Side-chain requirements for a minibinder against a Mycetocola YbaB/EbfC protein

A largely helical site poses a problem of mixed chemistry. Its leucines, valines and methionines lie among acidic and basic residues, so a binder must cover nonpolar surface without stranding the charges alongside. The target here, a YbaB/EbfC family DNA-binding protein from Mycetocola, presents such a site. All structures and outcomes below are computed predictions, and none comes from an assay.

Target sequence: MIQDPDEVLAGIDEDVRRAERRMAAQAQLVETMGQLRGIATDRGRDITVEVDTSGAITNLKLTDRATALGGTKLAPEILRVVADARGNLQEQMLASAQELLGEDDPALGALRAEVEDHRERQERAAGFHGEGLRVDGPRLGGPRPGGPRLGDPR

Starting binder sequence: SNEELAKIYNEFRKALAELIKLKNELVEEEDPEKRAEIIEEIFDVFRDLKKYLEDKLEEWKDVDPLIAAAITMLIGLTDSLSDLFEERIKEAYG

A model of the two together, with the target as the first chain:
Amino acid sequence: MIQDPDEVLAGIDEDVRRAERRMAAQAQLVETMGQLRGIATDRGRDITVEVDTSGAITNLKLTDRATALGGTKLAPEILRVVADARGNLQEQMLASAQELLGEDDPALGALRAEVEDHRERQERAAGFHGEGLRVDGPRLGGPRPGGPRLGDPR
Amino acid sequence: SNEELAKIYNEFRKALAELIKLKNELVEEEDPEKRAEIIEEIFDVFRDLKKYLEDKLEEWKDVDPLIAAAITMLIGLTDSLSDLFEERIKEAYG
Repeated sequence: MIQDPDEVLAGIDEDVRRAERRMAAQAQLVETMGQLRGIATDRGRDITVEVDTSGAITNLKLTDRATALGGTKLAPEILRVVADARGNLQEQMLASAQELLGEDDPALGALRAEVEDHRERQERAAGFHGEGLRVDGPRLGGPRPGGPRLGDPR
Repeated sequence: SNEELAKIYNEFRKALAELIKLKNELVEEEDPEKRAEIIEEIFDVFRDLKKYLEDKLEEWKDVDPLIAAAITMLIGLTDSLSDLFEERIKEAYG
């Protein structure tokens, strides 16, 4: 049978409807995932950090014991807990997306790529503040101070 | 952020509506020269939409990975739909 050009072009209607349905599904996924928060605490339960999906810190709690460490020892521990909170959130986001989309959906790949790219930029930015010169950052009492030579004394 | 993404989705929907309008005009047109003009308009819509989305991706990729991912997915939808339009138009006339 000879195919009518009008019938061929009518297929565009379904192509467009499918694209619109895919957009709507991804919009709902993005809205759902945007409500997730990453939370982490250190071993001693002295530091708790909450982050949002952009990686911003939305809550930071410190015990009196943590504040007694002094800033030189406390700062690298806070940064470690921040990194943990961000990692936990990434894990939650990807698990939620996989559950909703299924393993083979290309949108899952797009999400992984953007989340990883953002995390790499955040880690690179943290290193530019001298955090790559960080003192021994165990839970408490690191022996090496962060001294001014890490500083951008200037 | 939710407001900005809603605007982006709205622009995508507007482009889809324009594409359907142009497709309907294409179906009604019998003059080959005017058909070519309508086809050019169709792919101008795709080009303008893709440029808009790419500009928004640059704005958001360092700010919010969910918004960046959503825009990246819309760019993929735009490209896929453009390919389908091209295939259908070639099959119909070509």

The 94-residue binder lays its first and third helices along the target's N-terminal helix, while the end of its second helix and the following loop approach target R121. Each mutant is made from the working design, the best so far, and compared with it.

The first mutant is G76->A, in the binder's third helix, where glycine makes no steady contact with the target. Predicted binding improves. The new methyl group rests against target A107, and probably adds a little buried surface while favoring the helix more than glycine does. A76 enters the working design.

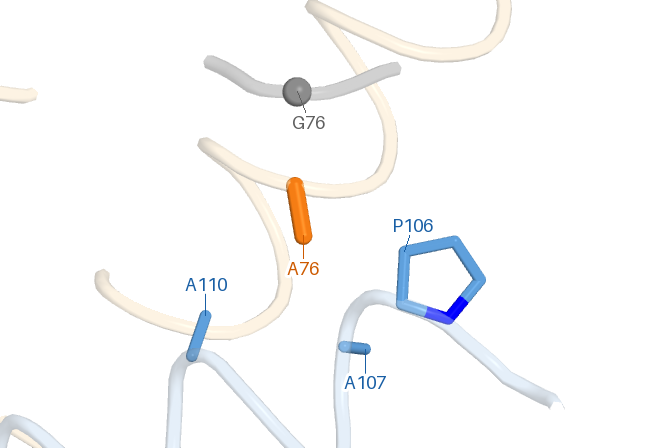
G76->A near target P106, A107 and A110, with the old side chain in gray, the new one in orange and target residues in blue. Only one of the repeated predictions is pictured each time, with dashes for its possible hydrogen bonds; the discussion ignores those that don't recur across predictions.

In the first helix, K23->Y replaces a lysine that lies against target I12 and forms a salt bridge with target D13. With this swap in the binder, computed affinity holds. The tyrosine meets target L9, I12 and D13 and hydrogen bonds to the backbone of L9, which may repay the lost charge pair. The working design keeps lysine.

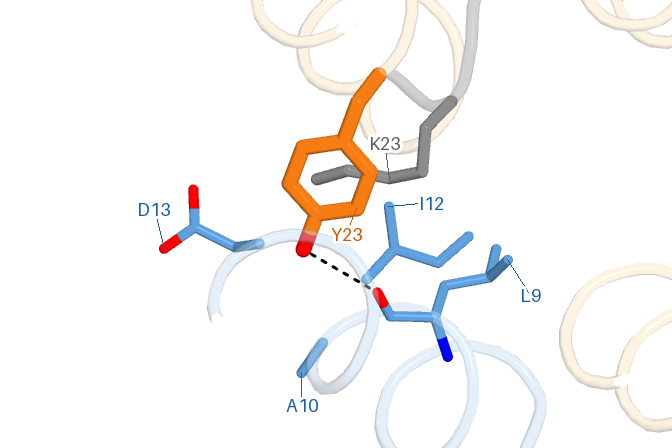
K23->Y beside target L9, A10, I12 and D13.

I89->V + Y93->V shortens two residues near the binder's C-terminus, of which I89 grazes target L9 and Y93 leans on it. The prediction shows little change from the working design. Neither valine steadily reaches the target, suggesting that this edge contributes little, and neither is retained.

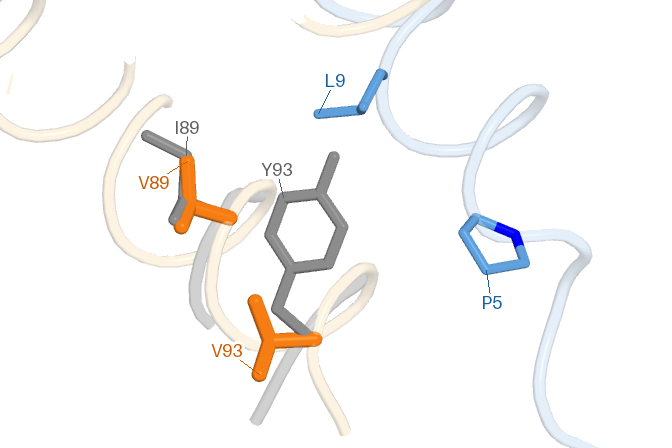
I89->V + Y93->V near target P5 and L9.

The binder is next altered by Y9->F + F12->Y. Both original rings touch target M23, and Y9 also reaches target A27. The modelled grip is greatly loosened, and the mutant is discarded. The new rings keep the same partners, although binder A76 loses target A107. Removing one hydroxyl or adding the other may be costly, but the contacts do not explain so large a loss.

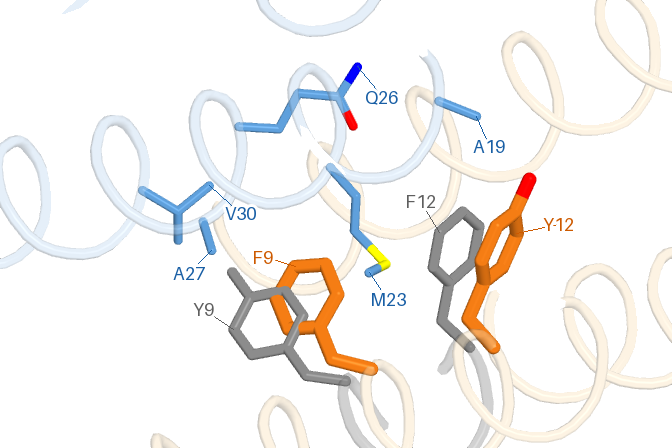
Y9->F + F12->Y with target A19, M23, Q26, A27 and V30.

L5->V trims a first-helix leucine that only brushes target V30. Binding is predicted to stay about level. Valine has no lasting target contact, so the original touch was probably worth little. Leucine remains.

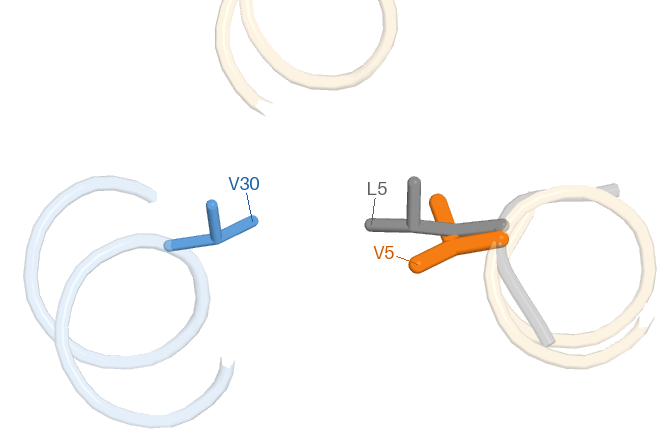
L5->V near target V30.

K61->R + P65->Q changes both sides of the loop between the binder's second and third helices. K61 makes backbone hydrogen bonds with target H118 and R121, holding its charge close to the like-charged R121, while P65 rests on target S54 and H118. Predicted affinity rises with the pair. R61 remains near R121 but gains a salt bridge to target E114. Q65 forms a backbone-to-backbone hydrogen bond with target T53 and lies against target Q90 and M93. Arginine's reach and the backbone NH that proline lacks are both plausible contributors, and the swaps are carried forward together.

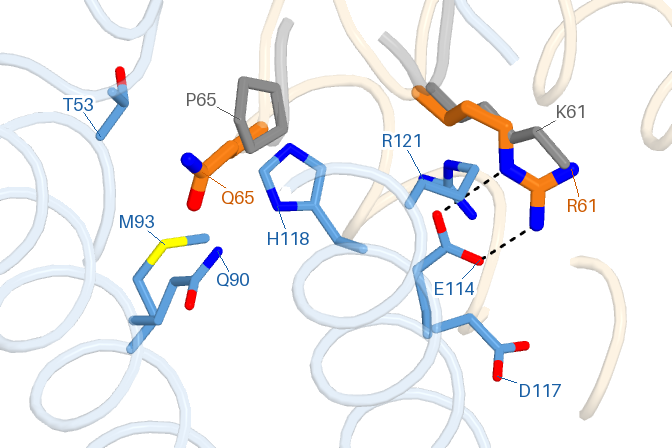
K61->R + P65->Q among target T53, Q90, M93, E114, D117, H118 and R121.

L66->I + A70->I acts early in the third helix, where L66 covers target V30, M33 and G34, and A70 just reaches V30. The result is a computed regression from the working design. I66 exchanges G34 for target T53, I70 meets target Q26 and V30, and binder D64 loses target S54. Branching close to the backbone may fit poorly where the helices approach, though either swap could be responsible. Both are dropped.

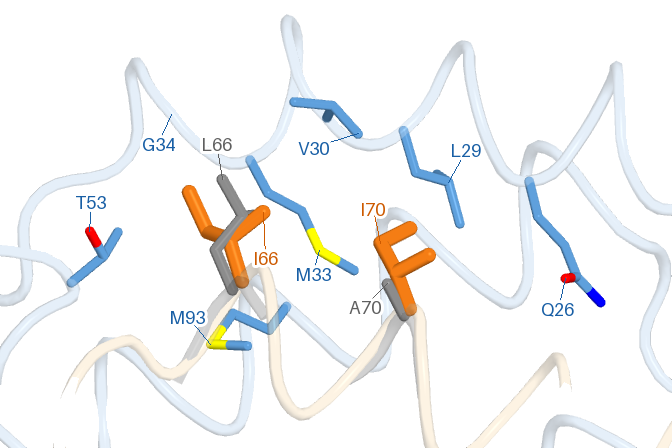
L66->I + A70->I facing target Q26, V30, M33, G34 and T53.

R13->D + A70->K reverses the charge of a first-helix arginine lying on target M23 and lengthens the alanine beside target V30. The binder's predicted hold weakens. D13 of the binder now sits near the like-charged target E20. K70 spreads over target Q26, A27 and V30 and hydrogen bonds to the backbone of M23, while binder Q65 loses its backbone bond to target T53. Repulsion, crowding at position 70 or both could account for the decline, and the pair is rejected.

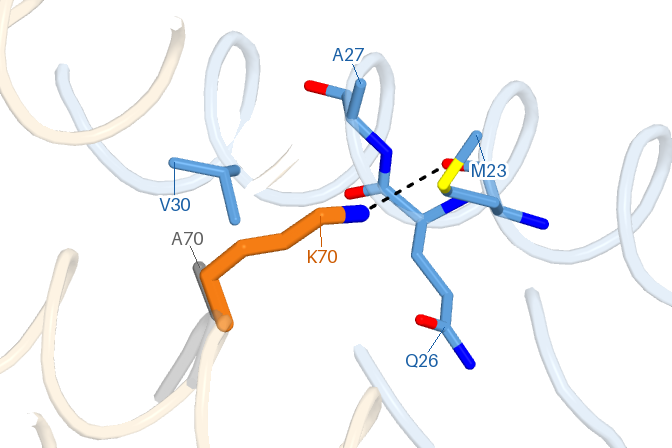
A70->K beside target M23, Q26, A27 and V30.

E91->Q removes a charge from a residue near the binder's end that has only a glancing contact with target Q3. Modelled binding holds. Glutamine grazes target V8 instead, consistent with a peripheral position where charge matters little, and the swap is not adopted.

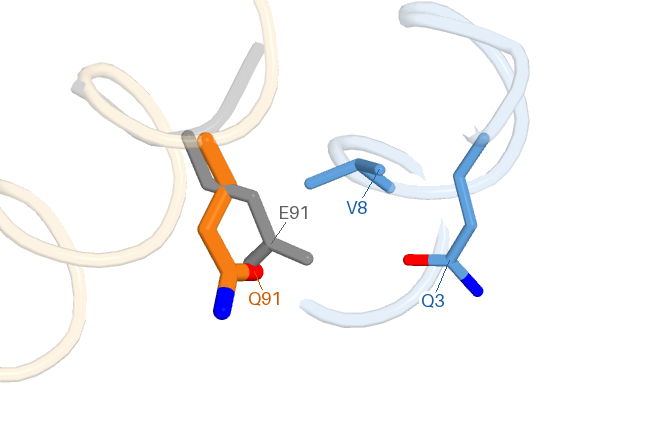
E91->Q near target Q3 and V8.

E3->P + L66->N pairs a residue that has no steady target contact with the leucine over target V30, M33 and G34. With these in the binder, affinity is predicted to rise. P3 stays clear of the target, whereas N66 hydrogen bonds to the backbone of V30 and contacts M33, G34 and T53. Binder D64 also gains a hydrogen bond to target T53. A short amide may suit this accessible backbone better than a hydrocarbon does, although an effect of proline on the start of the first helix cannot be excluded. Both swaps join the working design.

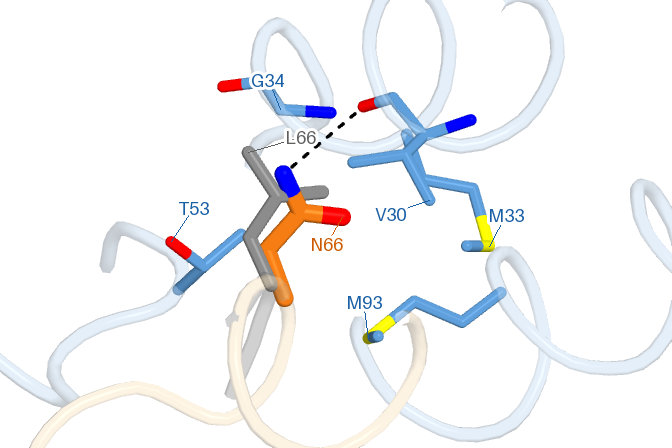
L66->N with target V30, M33, G34, T53 and M93.

M73->F + R88->F introduces two rings into the third helix. M73 sits among target Q26, L29, A107 and L111, while R88 lies along target G11 and I12 and pairs with target D15. The prediction is a large step down from the working design. F73 loses L29 and meets target R22, F88 adds target V8 but forfeits the salt bridge, and the binder shifts on the target. A rigid ring may not fit where methionine does, and the lost charge pair may also matter. Neither swap is kept.

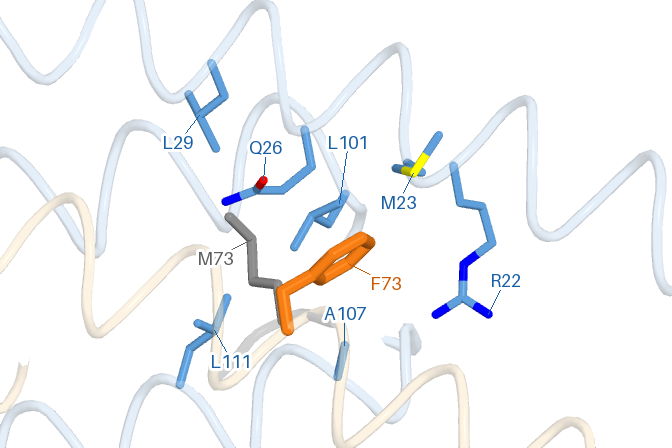
M73->F among target R22, Q26, L29, A107 and L111.

In F12->Y + L16->F, the binder changes at the ring touching target M23 and at a leucine touching target V16 and E20. Its computed grip is much as it was, and the working design stands. Y12 keeps M23, while F16 extends to target A19 and M23 without evident benefit. Tolerance of Y12 here points toward Y9->F as the cause of the earlier large loss, although the different background and partner swap leave this uncertain.

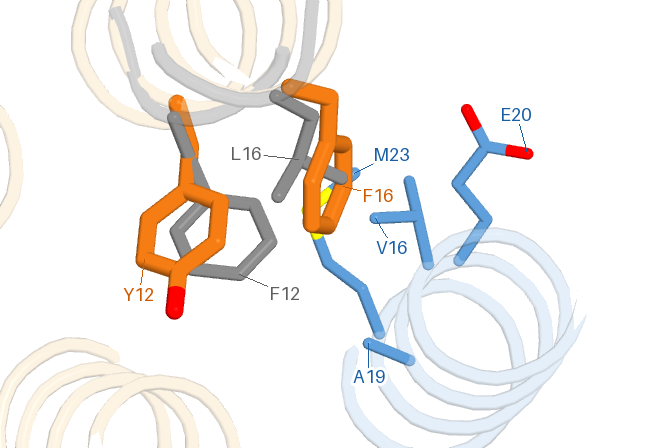
F12->Y + L16->F along target V16, A19, E20 and M23.

F12->A + M73->Q removes the ring at target M23 and puts an amide in place of the methionine among target Q26, L29, A107 and L111. Predicted binding worsens sharply. A12 scarcely reaches M23, and Q73 retains only Q26. Both positions give up nonpolar contact, so the loss cannot be assigned to one, and the mutant is set aside.

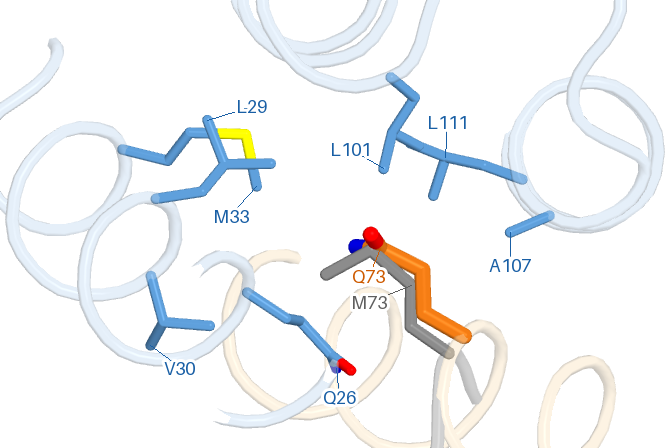
M73->Q near target Q26, L29, A107 and L111.

F12->I + I20->M exchanges nonpolar residues in the first helix, where F12 touches target M23 and I20 touches target D13 and V16. Affinity is expected to hold with this pair. Each replacement keeps its predecessor's partners, suggesting that these positions accept more than one hydrophobic shape. Neither is carried forward.

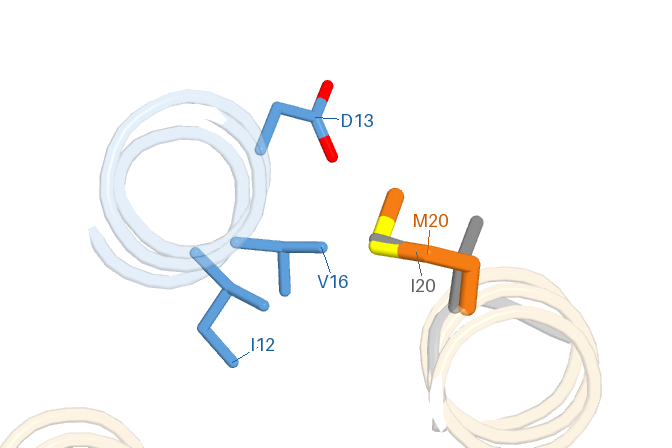
I20->M beside target I12, D13 and V16.

M73->Q + L74->Y changes the methionine between target L29 and L111 along with the neighboring leucine, which rests on target M23. The mutant is predicted to fall far below the working design and is discarded. Q73 touches target Q26 and hydrogen bonds to the backbone of target A107, but again loses both leucines. Y74 contacts M23 and Q26. The recurring loss suggests that an amide is a poor substitute for methionine here, though the bulkier tyrosine may share the blame.

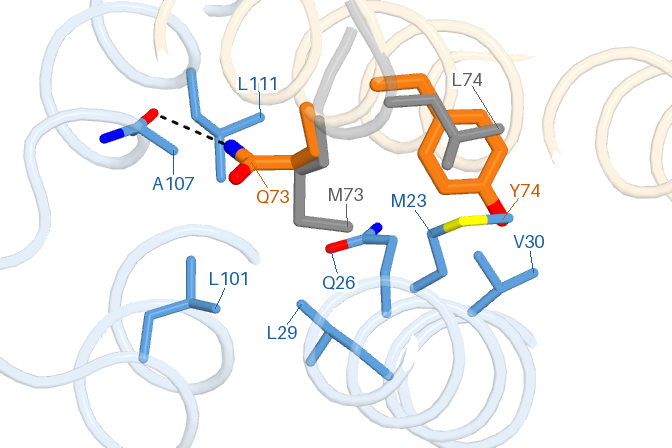
M73->Q + L74->Y with target M23, Q26, L29, A107 and L111.

F12->I alone alters the binder's ring against target M23. The modelled grip is essentially unchanged. Isoleucine maintains that contact, so aromaticity appears unnecessary at this position. The working design retains phenylalanine.

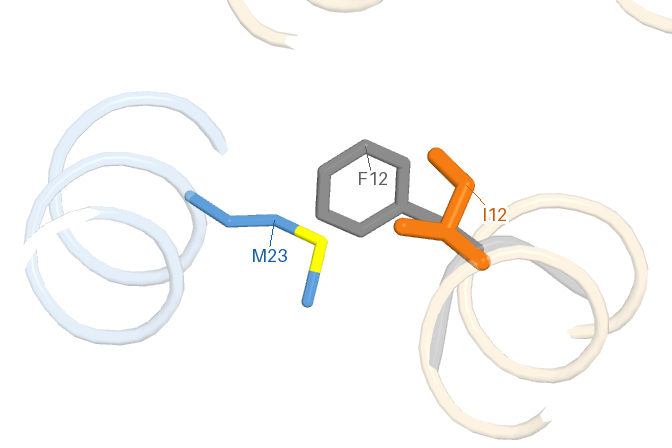
F12->I beside target M23.

D62->E + L81->A lengthens the loop aspartate paired with target R121 and truncates a third-helix leucine lying on target D15 and A19. Computed binding is about the same as for the working design. E62 preserves the salt bridge and also lies against R121, while A81 no longer steadily meets the target. The leucine may be dispensable, or the swaps may offset each other. Neither is adopted.

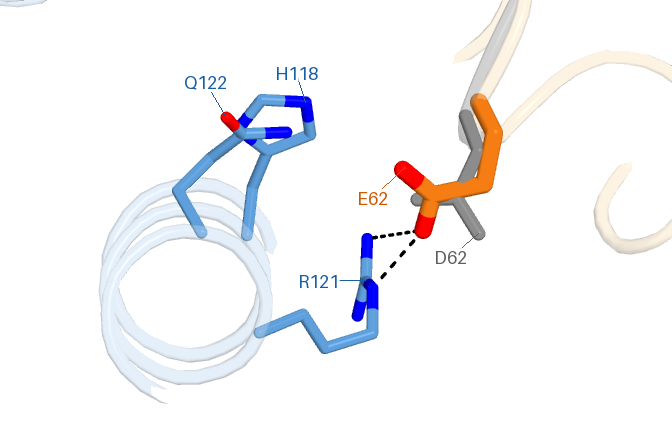
D62->E near target H118, R121 and Q122.

L26->F enlarges a first-helix residue that contacts target L9. The binder's predicted hold neither tightens nor loosens appreciably. Phenylalanine meets the same leucine and finds no new partner, so its extra bulk seems to offer nothing, and L26 stays.

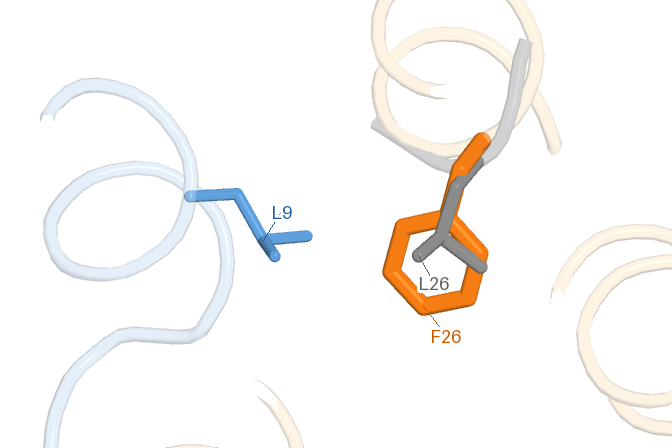
L26->F beside target L9.

The best design overall therefore carries E3->P + K61->R + P65->Q + L66->N + G76->A. It is predicted to bind far better than the starting binder, with a confidently modelled interface.

Final binder sequence: SNPELAKIYNEFRKALAELIKLKNELVEEEDPEKRAEIIEEIFDVFRDLKKYLEDKLEEWRDVDQNIAAAITMLIALTDSLSDLFEERIKEAYG

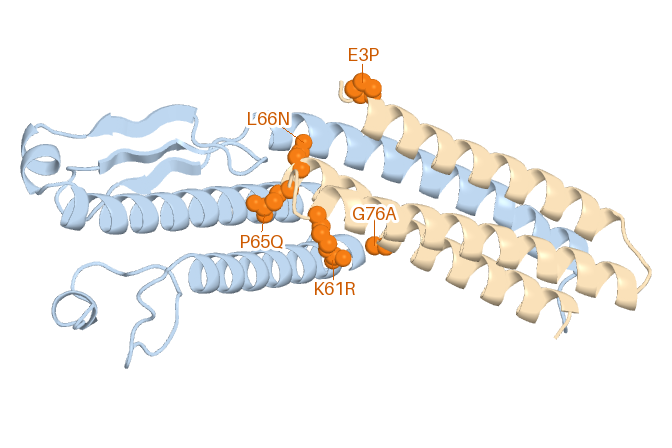
The whole final complex, with the target in pale blue, the binder in pale orange and side chains that differ from the start as orange spheres.

Taken together, the predictions favor a nonpolar center with polar contacts at its margins. At the center, they favor a flexible, hydrophobic methionine at binder position 73, reaching target L29 and L111, with alanine at 76 against target A107. Binder Y9, L74 and a sizeable hydrophobic residue at 12 cover target M23. Around the binder's loop, they favor R61 facing target E114 and D117, an acid at 62 for target R121, and Q65 and N66 bonding to the backbones of target T53 and V30. Toward the target's N-terminus, binder R88 pairs with target D15, while binder positions 23, 26, 89, 91 and 93 tolerate the swaps tried.

The changes to avoid are less certain, because every mutant with a predicted loss carries two swaps. The recurring warnings are glutamine or a ring at binder position 73 and larger side chains at 70. The predictions also counsel against an acid at 13 near target E20, removal of the charge at 88 and loss of the hydroxyl at 9. Adding contacts is not sufficient in itself, and the modelled gains come from a small side chain near target A107 and from mutants that supply polar partners around the binder's loop.